The starting design is a nanobody that sits against a helical, alanine-rich surface of a DUF2188 domain-containing protein from Sphingomonas. All structures and binding effects described here are computed, not measured.

Target: MRYVIRKDGDLSMVGIHRNSFDEALATAAEMIAMRDDEKSITVEDTWESRTIDEAEIASLIAARSPDPTATAHDS

Starting nanobody: EVQLVESGGGLVQPGRSLTLSCAASGFTSGISIYGWYRQAPGKQRELVAAIFLGYAGYADSVKGRFTISRDNAKNSIYLQMNSLRPEDTALYYCAARGLLSSGKYWGQGTQVTVSS

This is the structural model for those sequences.
């Protein structure tokens, strides 16, 4: 399990584990959407020892839009 | 400066469906998260569903029955409520916030009553 999604950034808390980055981003986005005046959401890549904060998560999701290349196909 | 107006509430029988709408107006350029909350009499307000950049989340009590969606062109947010139960009876509020903002904008609410 490569990716760990955590609330509060607390490494002692049990996180949600995902094997793919796309699944980790989707899980993080759902947690951010459902957060009610709560603590930050992060994604840790345990293979690279890298932690991705909420601002970067939002940027990565926005950059993955299929539409910016002006292709009419919606897939 | 963001205004939210809910509509679509009413009295319905158990097992029926209802669609709530929330029209957002004003200055929305900092808003990335929209949600539906509900408050039953004598209970705390609870988050029912929320949508962030196309990713939706749901409270466990409504998963599989409710669907949140957003129409960016109309600046509107919807809650499709299927298989309604008496325990879904509540005042339903639309809310909006930015990702890095602690404040929320609230609508005034629309009543949903599920009763025989």
């Amino acid at each position: 399990m490569r990716y760990v999604i955590r609330k509060d950034g607390d490494l002692s808390m049990v996180g949600i584990h995902r094997n793919s980055f796309d699944e980790a981003l989707a899980t993080a986005a759902e947690m951010i959407a459902m957060r009610d005046d709560e603590k930050s959401i992060t994604v840790e890549d345990t293979w690279e020892s890298r932690t991705i904060d909420e601002a970067e998560i939002a940027s990565l999701i926005a950059a993955r839009s299929p539409d910016p290349t002006a292709t009419a196909h919606d897939s | 400066e963001v205004q939210l107006v809910e509509s679509g509430g009413g009295l319905v029988q158990p097992g029926r469906s209802l669609t709530l709408s929330c029209a957002a107006s004003g200055f929305t350029s900092g808003i990335s998260i929209y949600g539906w909350y509900r408050q039953a009499p004598g209970k705390q307000r609870e988050l029912v569903a929320a949508i962030f950049l196309g990713y939706a989340g749901y409270a466990d009590s409504v998963k599989g029955r409710f669907t949140i969606s957003r129409d960016n062109a109309k600046n509107s947010i919807y809650l499709q409520m299927n298989s309604l139960r008496p325990e879904d009876t509540a005042l339903y509020y639309c809310a909006a916030r930015g990702l890095l903002s602690s404040g929320k904008y609230w609508g005034q609410g629309t009543q949903v009553t599920v009763s025989s």

Numbering is sequential along each chain. The binder's CDR2 loop supplies most of the hydrophobic contact: F52 lies against target A29, I32, A33 and A58, L53 against A58 and I61, and Y55 against A26, A29 and I61. Binder A50 and framework L47 cover target M34. In CDR3, R97 hydrogen-bonds to the backbone of target I32 and R35, L99 rests on target E54, and K104 forms a salt bridge with target D36.

This design is the first reference. Swaps always refer to the binder, and carry forward only when a design outperforms the reference and replaces it.

## Design 1: three CDR2 positions

With F52V, Y55L and A59N, predicted affinity is much lower. Both aromatic rings over target A29 give way to smaller aliphatic groups, while position 59 had only grazed target M34. No reliable binding pose emerges. Losing the rings is a likely cause, though the swaps cannot be separated.

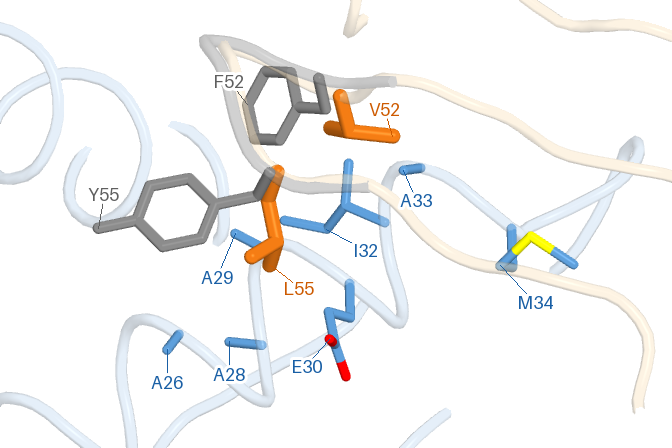
Y55L and F52V overlaid on the reference pose near target A26, A29, I32 and A33, with old side chains gray, new ones orange and target residues blue. In every panel, a dashed line is a polar contact in that particular model; the description keeps to bonds found in a majority of the models.

## Design 2: positions 55 and 103

Y55I with G103P is expected to hurt. Isoleucine replaces the tyrosine spanning target A26, A29 and I61, and proline restricts CDR3 at a position with no stable contact. The variant's placement is uncertain, and either swap could be responsible.

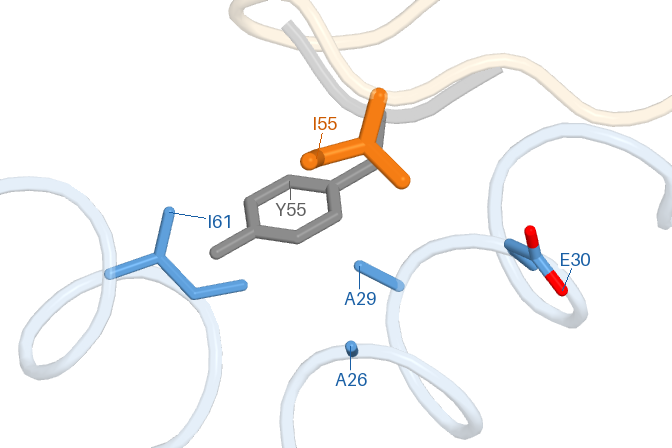
Y55I overlaid on the reference pose beside target A26, A29, E30 and I61.

## Design 3: all three loops

I31T, Y55V and G103D leave predicted affinity about the same, so the reference stays. V55 keeps target A29 and trades A26 and I61 for E30, while binder R97 loses its hydrogen bond to target R35. Positions 31 and 103 stay off the target. A ring at 55 is thus dispensable in at least this combination.

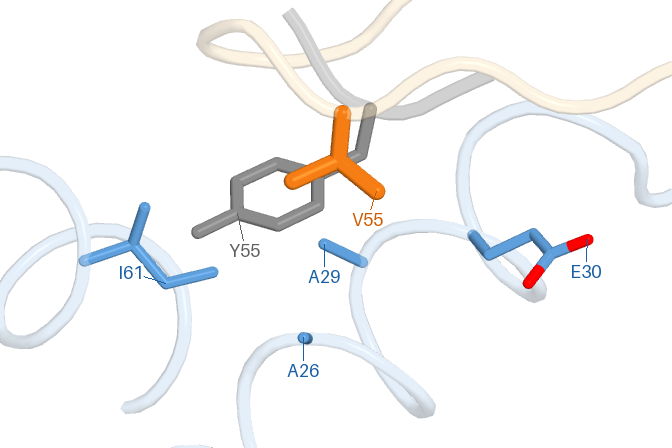
Y55V beside target A26, A29, E30 and I61.

## Design 4: positions 33 and 52

The I33M, F52L variant is predicted to bind much more weakly. In the reference, CDR1 residue I33 brushes target I32 and A33, which F52 also covers. The variant has no dependable pose, perhaps because leucine cannot reproduce the ring's broad, flat face.

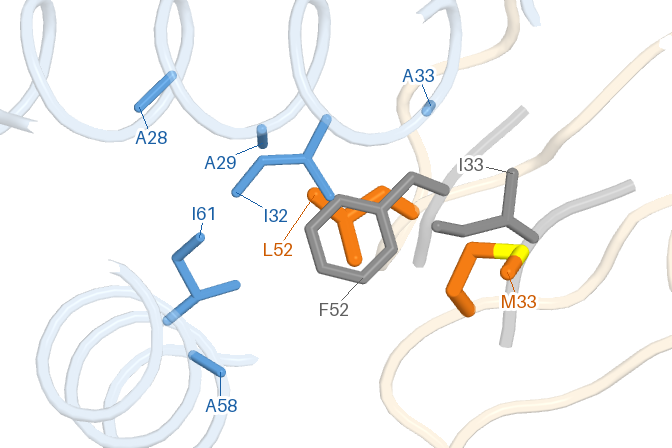
F52L and I33M near target A29, I32, A33 and A58.

## Design 5: positions 32 and 99

S32D with L99P outperforms in silico and becomes the reference. Where leucine met target E54, P99 contacts target A58 and makes a backbone hydrogen bond to R35. Binder F52 also gains target I61, and L100 gains target A55. Position 32 makes no lasting contact before or after, so a reshaped CDR3 is a plausible explanation, though untested alone.

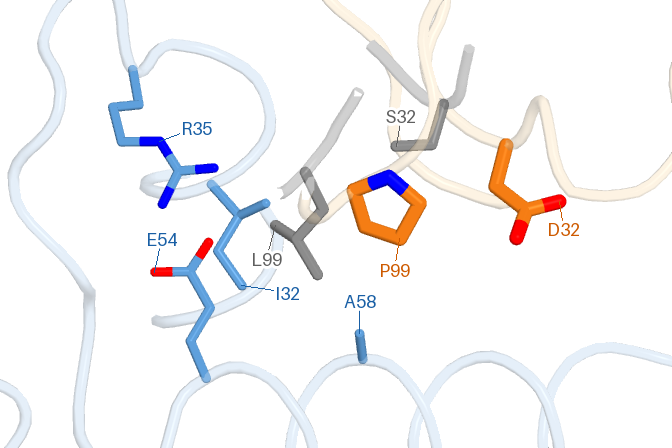
L99P and S32D with target I32, R35, E54 and A58.

## Design 6: positions 51 and 52

I51F with F52W is expected to give a far weaker binder. I51 only skims target A33, whereas F52 fits among target A29, I32, A33, A58 and I61. Enlarging both may overcrowd this patch, but the modelled complex is too uncertain to confirm it.

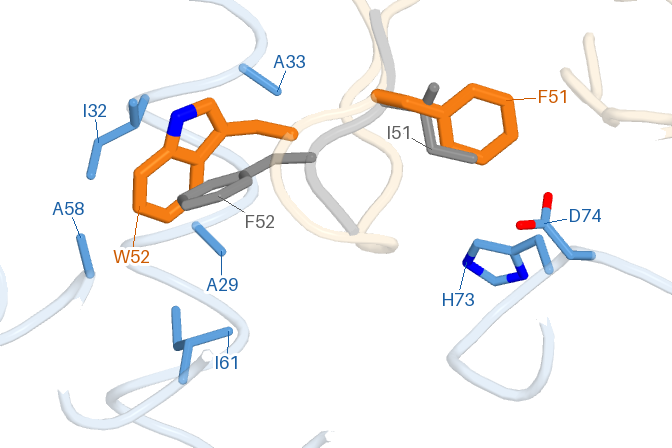
F52W and I51F near target A29, I32, A33, A58 and I61.

## Design 7: positions 55, 58 and 100

Predicted affinity is far lower with Y55N, Y58L and L100V, and no clear binding mode is found. Asparagine puts a polar amide where tyrosine met a nonpolar surface. Valine shortens a side chain that touched target E54 and A55, and binder Y58 had lightly met target M34. Any of the three may contribute.

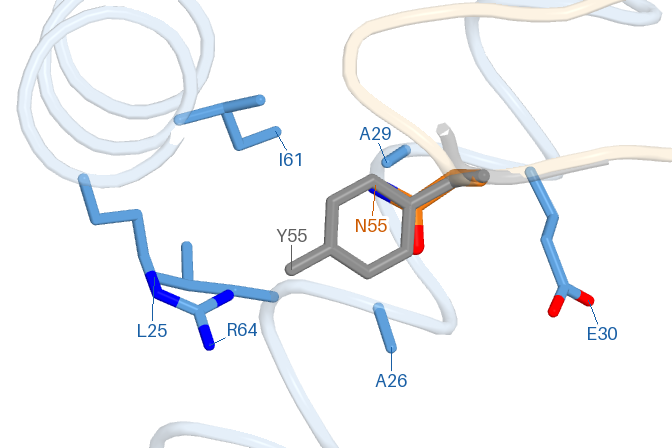
Y55N overlaid on the reference pose near target A26, A29, E30 and I61.

## Design 8: positions 31, 53 and 99

The variant with I31T, L53M and P99L is predicted to bind more tightly. M53 keeps leucine's contacts with target I61 and A62 and adds A58, perhaps because its flexible chain follows the helix better. T31 just reaches target A58. The restored L99 meets target I32 and E54, giving up proline's hydrogen bond and A58 contact.

The gain comes although F52 loses target A58 and I61, and L100 loses target E54. No single swap can take the credit, and all three join S32D in the new reference.

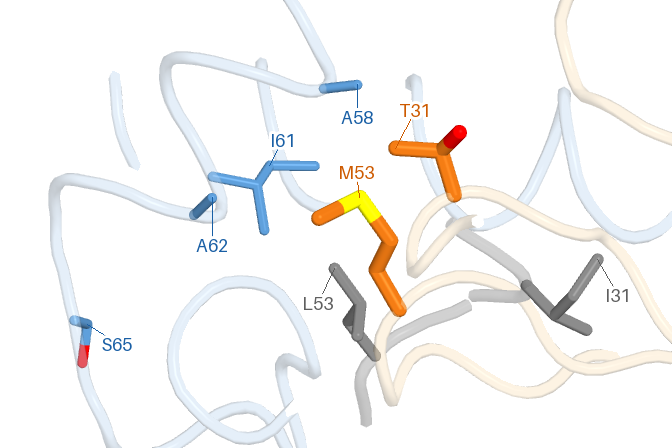
L53M and I31T near target A58, I61 and A62.

## Design 9: positions 33 and 97

I33F with R97Q underperforms badly in silico. Binder I33 now sits against target I32 and A33, where a ring may not fit. Glutamine removes a positive charge near target R35, but any relief from repulsion does not rescue the pair, which lacks a trustworthy pose.

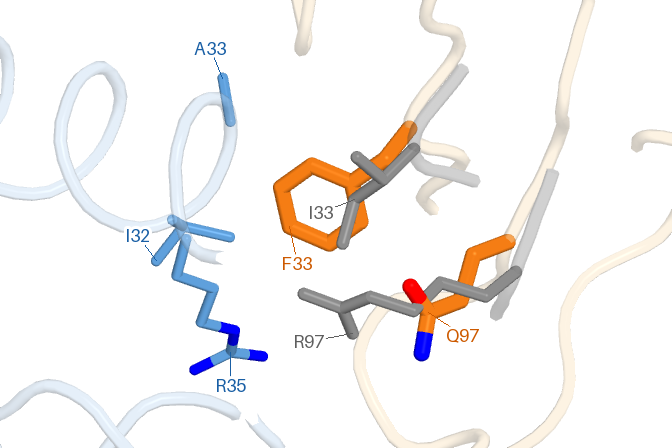
I33F and R97Q beside target I32, A33 and R35.

## Design 10: positions 57 and 102

G57Q with S102K is predicted to bind much more weakly. Glycine and serine had only grazed target M34 and E38, respectively. Q57 now lies against target E30 and M34, and K102 against E38. These fuller contacts do not explain the loss.

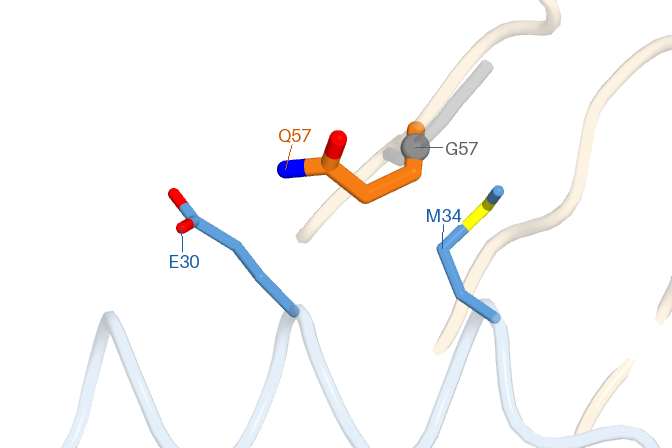
G57Q beside target E30 and M34.

## Design 11: positions 53 and 99

M53H with L99W lowers predicted affinity. The more polar H53 keeps target I61 and A62 but loses A58. W99 leaves target I32, contacts E54, A55 and A58, and forms a backbone hydrogen bond to R35. The binder shifts, with F52 reaching target I61 and S102 hydrogen-bonding to target E38. The shift or the loss of methionine may outweigh these additions.

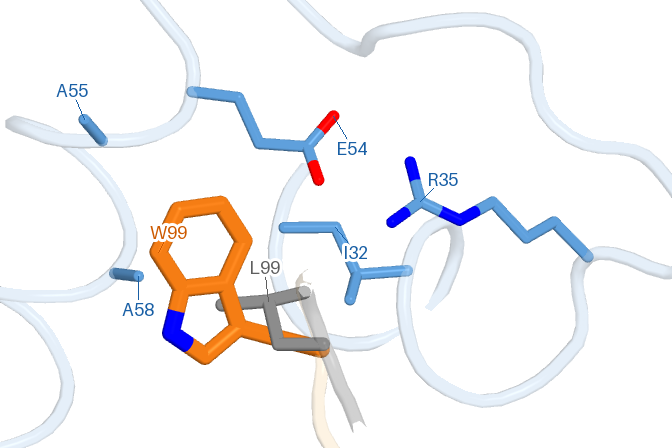
L99W among target I32, R35, E54, A55 and A58.

## Design 12: positions 57 and 102 again

G57F with S102N is expected to hurt greatly. Neither original residue does more than brush the target, and the variant cannot be placed reliably. As in design 10, glycine's small size or backbone freedom may matter, but both designs also change S102.

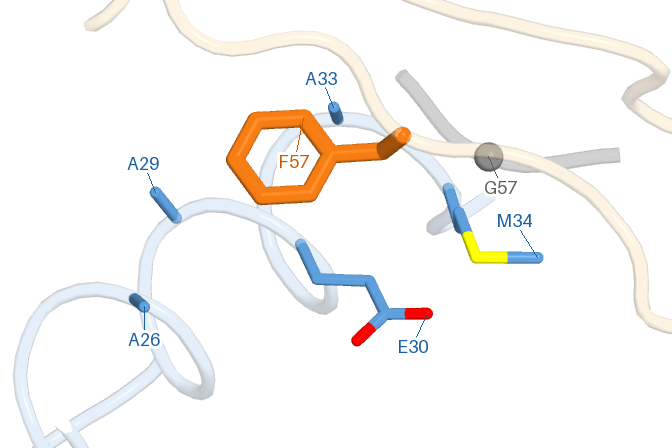
G57F near target A29, E30, A33 and M34.

## Design 13: positions 33 and 102

With I33E and S102K, the nanobody is expected to be a much weaker binder, and its pose is unresolved. Burying a carboxylate against nonpolar target I32 and A33 would be costly. However, S102K, near target E38, also appears in design 10 and may share the blame.

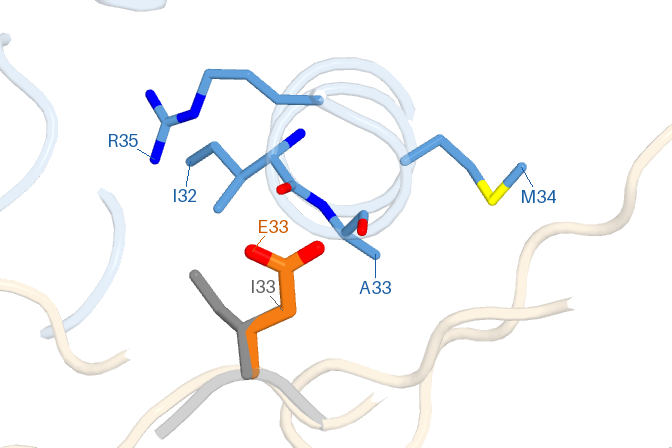
I33E overlaid on the reference pose near target I32, A33, M34 and R35.

## Design 14: position 55

Y55W alone sharply lowers predicted affinity. Tryptophan keeps target A26 and A29 but loses I61. Binder M53 loses target A58, although L99 picks it up and F52 gains target I61. The larger ring seems to fit poorly, so being aromatic is not enough here.

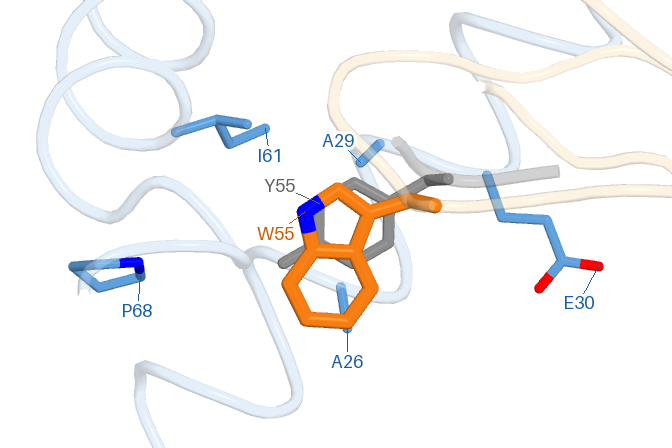
Y55W beside target A26, A29, E30 and I61.

## Design 15: position 54

G54P underperforms by a wide margin in silico. Neither residue holds a target contact, yet the binder moves: M53 loses target A58 and I61, F52 trades target A33 for I61, and R97 gains a hydrogen bond to the target A33 backbone. Proline probably distorts the CDR2 turn that positions its neighbours.

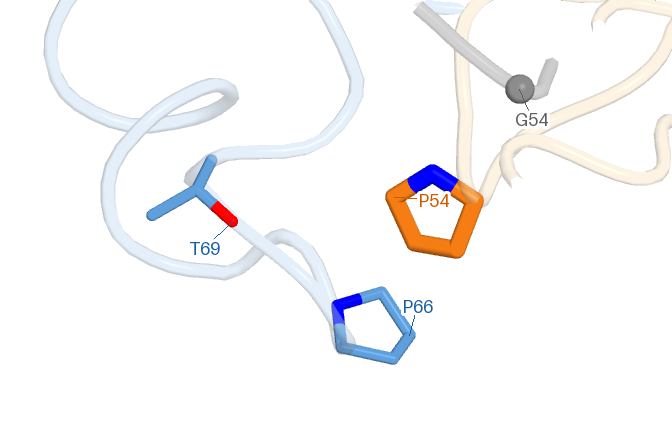
G54P with target P66 and T69.

## Design 16: position 30

G30P is expected to help, and this design becomes the reference. Neither glycine nor proline makes a stable target contact here, so contacts do not explain the gain. Proline may stiffen CDR1 in a shape suited to binding.

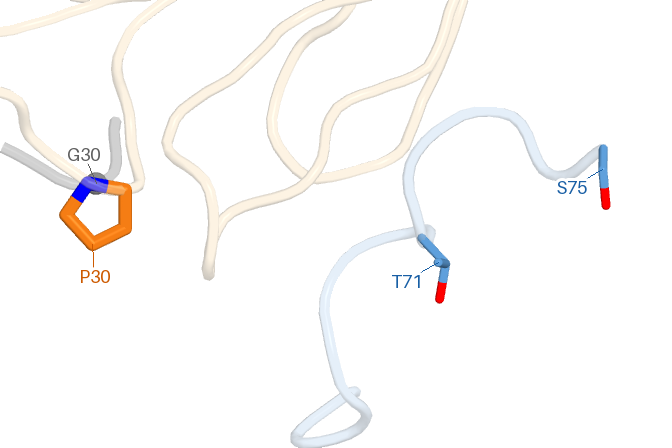
G30P with target T71 and S75.

## What the predictions favor

Design 16 is the best overall. It differs from the start by G30P, I31T, S32D and L53M, has a confidently modelled interface, and is predicted to bind much more tightly.

Final nanobody: EVQLVESGGGLVQPGRSLTLSCAASGFTSPTDIYGWYRQAPGKQRELVAAIFMGYAGYADSVKGRFTISRDNAKNSIYLQMNSLRPEDTALYYCAARGLLSSGKYWGQGTQVTVSS

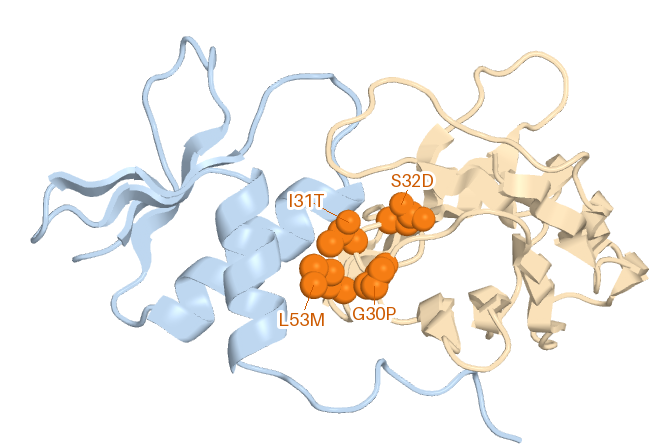
The final complex, with the target pale blue, the binder pale orange and side chains that differ from the start as orange spheres.

The predictions favor closely fitted hydrophobic side chains over the target's helices. Binder F52 covers target A29, I32 and A33, supported by binder I33 and A50, with L47 on target M34. A flexible methionine suits position 53, over target A58, I61 and A62. Tyrosine suits 55, over target A26, A29 and I61, though valine is tolerated in one combination. In CDR3, R97 hydrogen-bonds to the target I32 backbone, while L99 and the small S102 meet target E54 and E38.

The predictions also favor proline at binder position 30 and glycine at 54. They argue directly against tryptophan at 55 and proline at 54. Less directly, because those swaps come in combinations, they discourage resizing F52 or replacing I33, G57, R97 or S102. Added bulk and extra contacts do not by themselves raise predicted affinity for this target.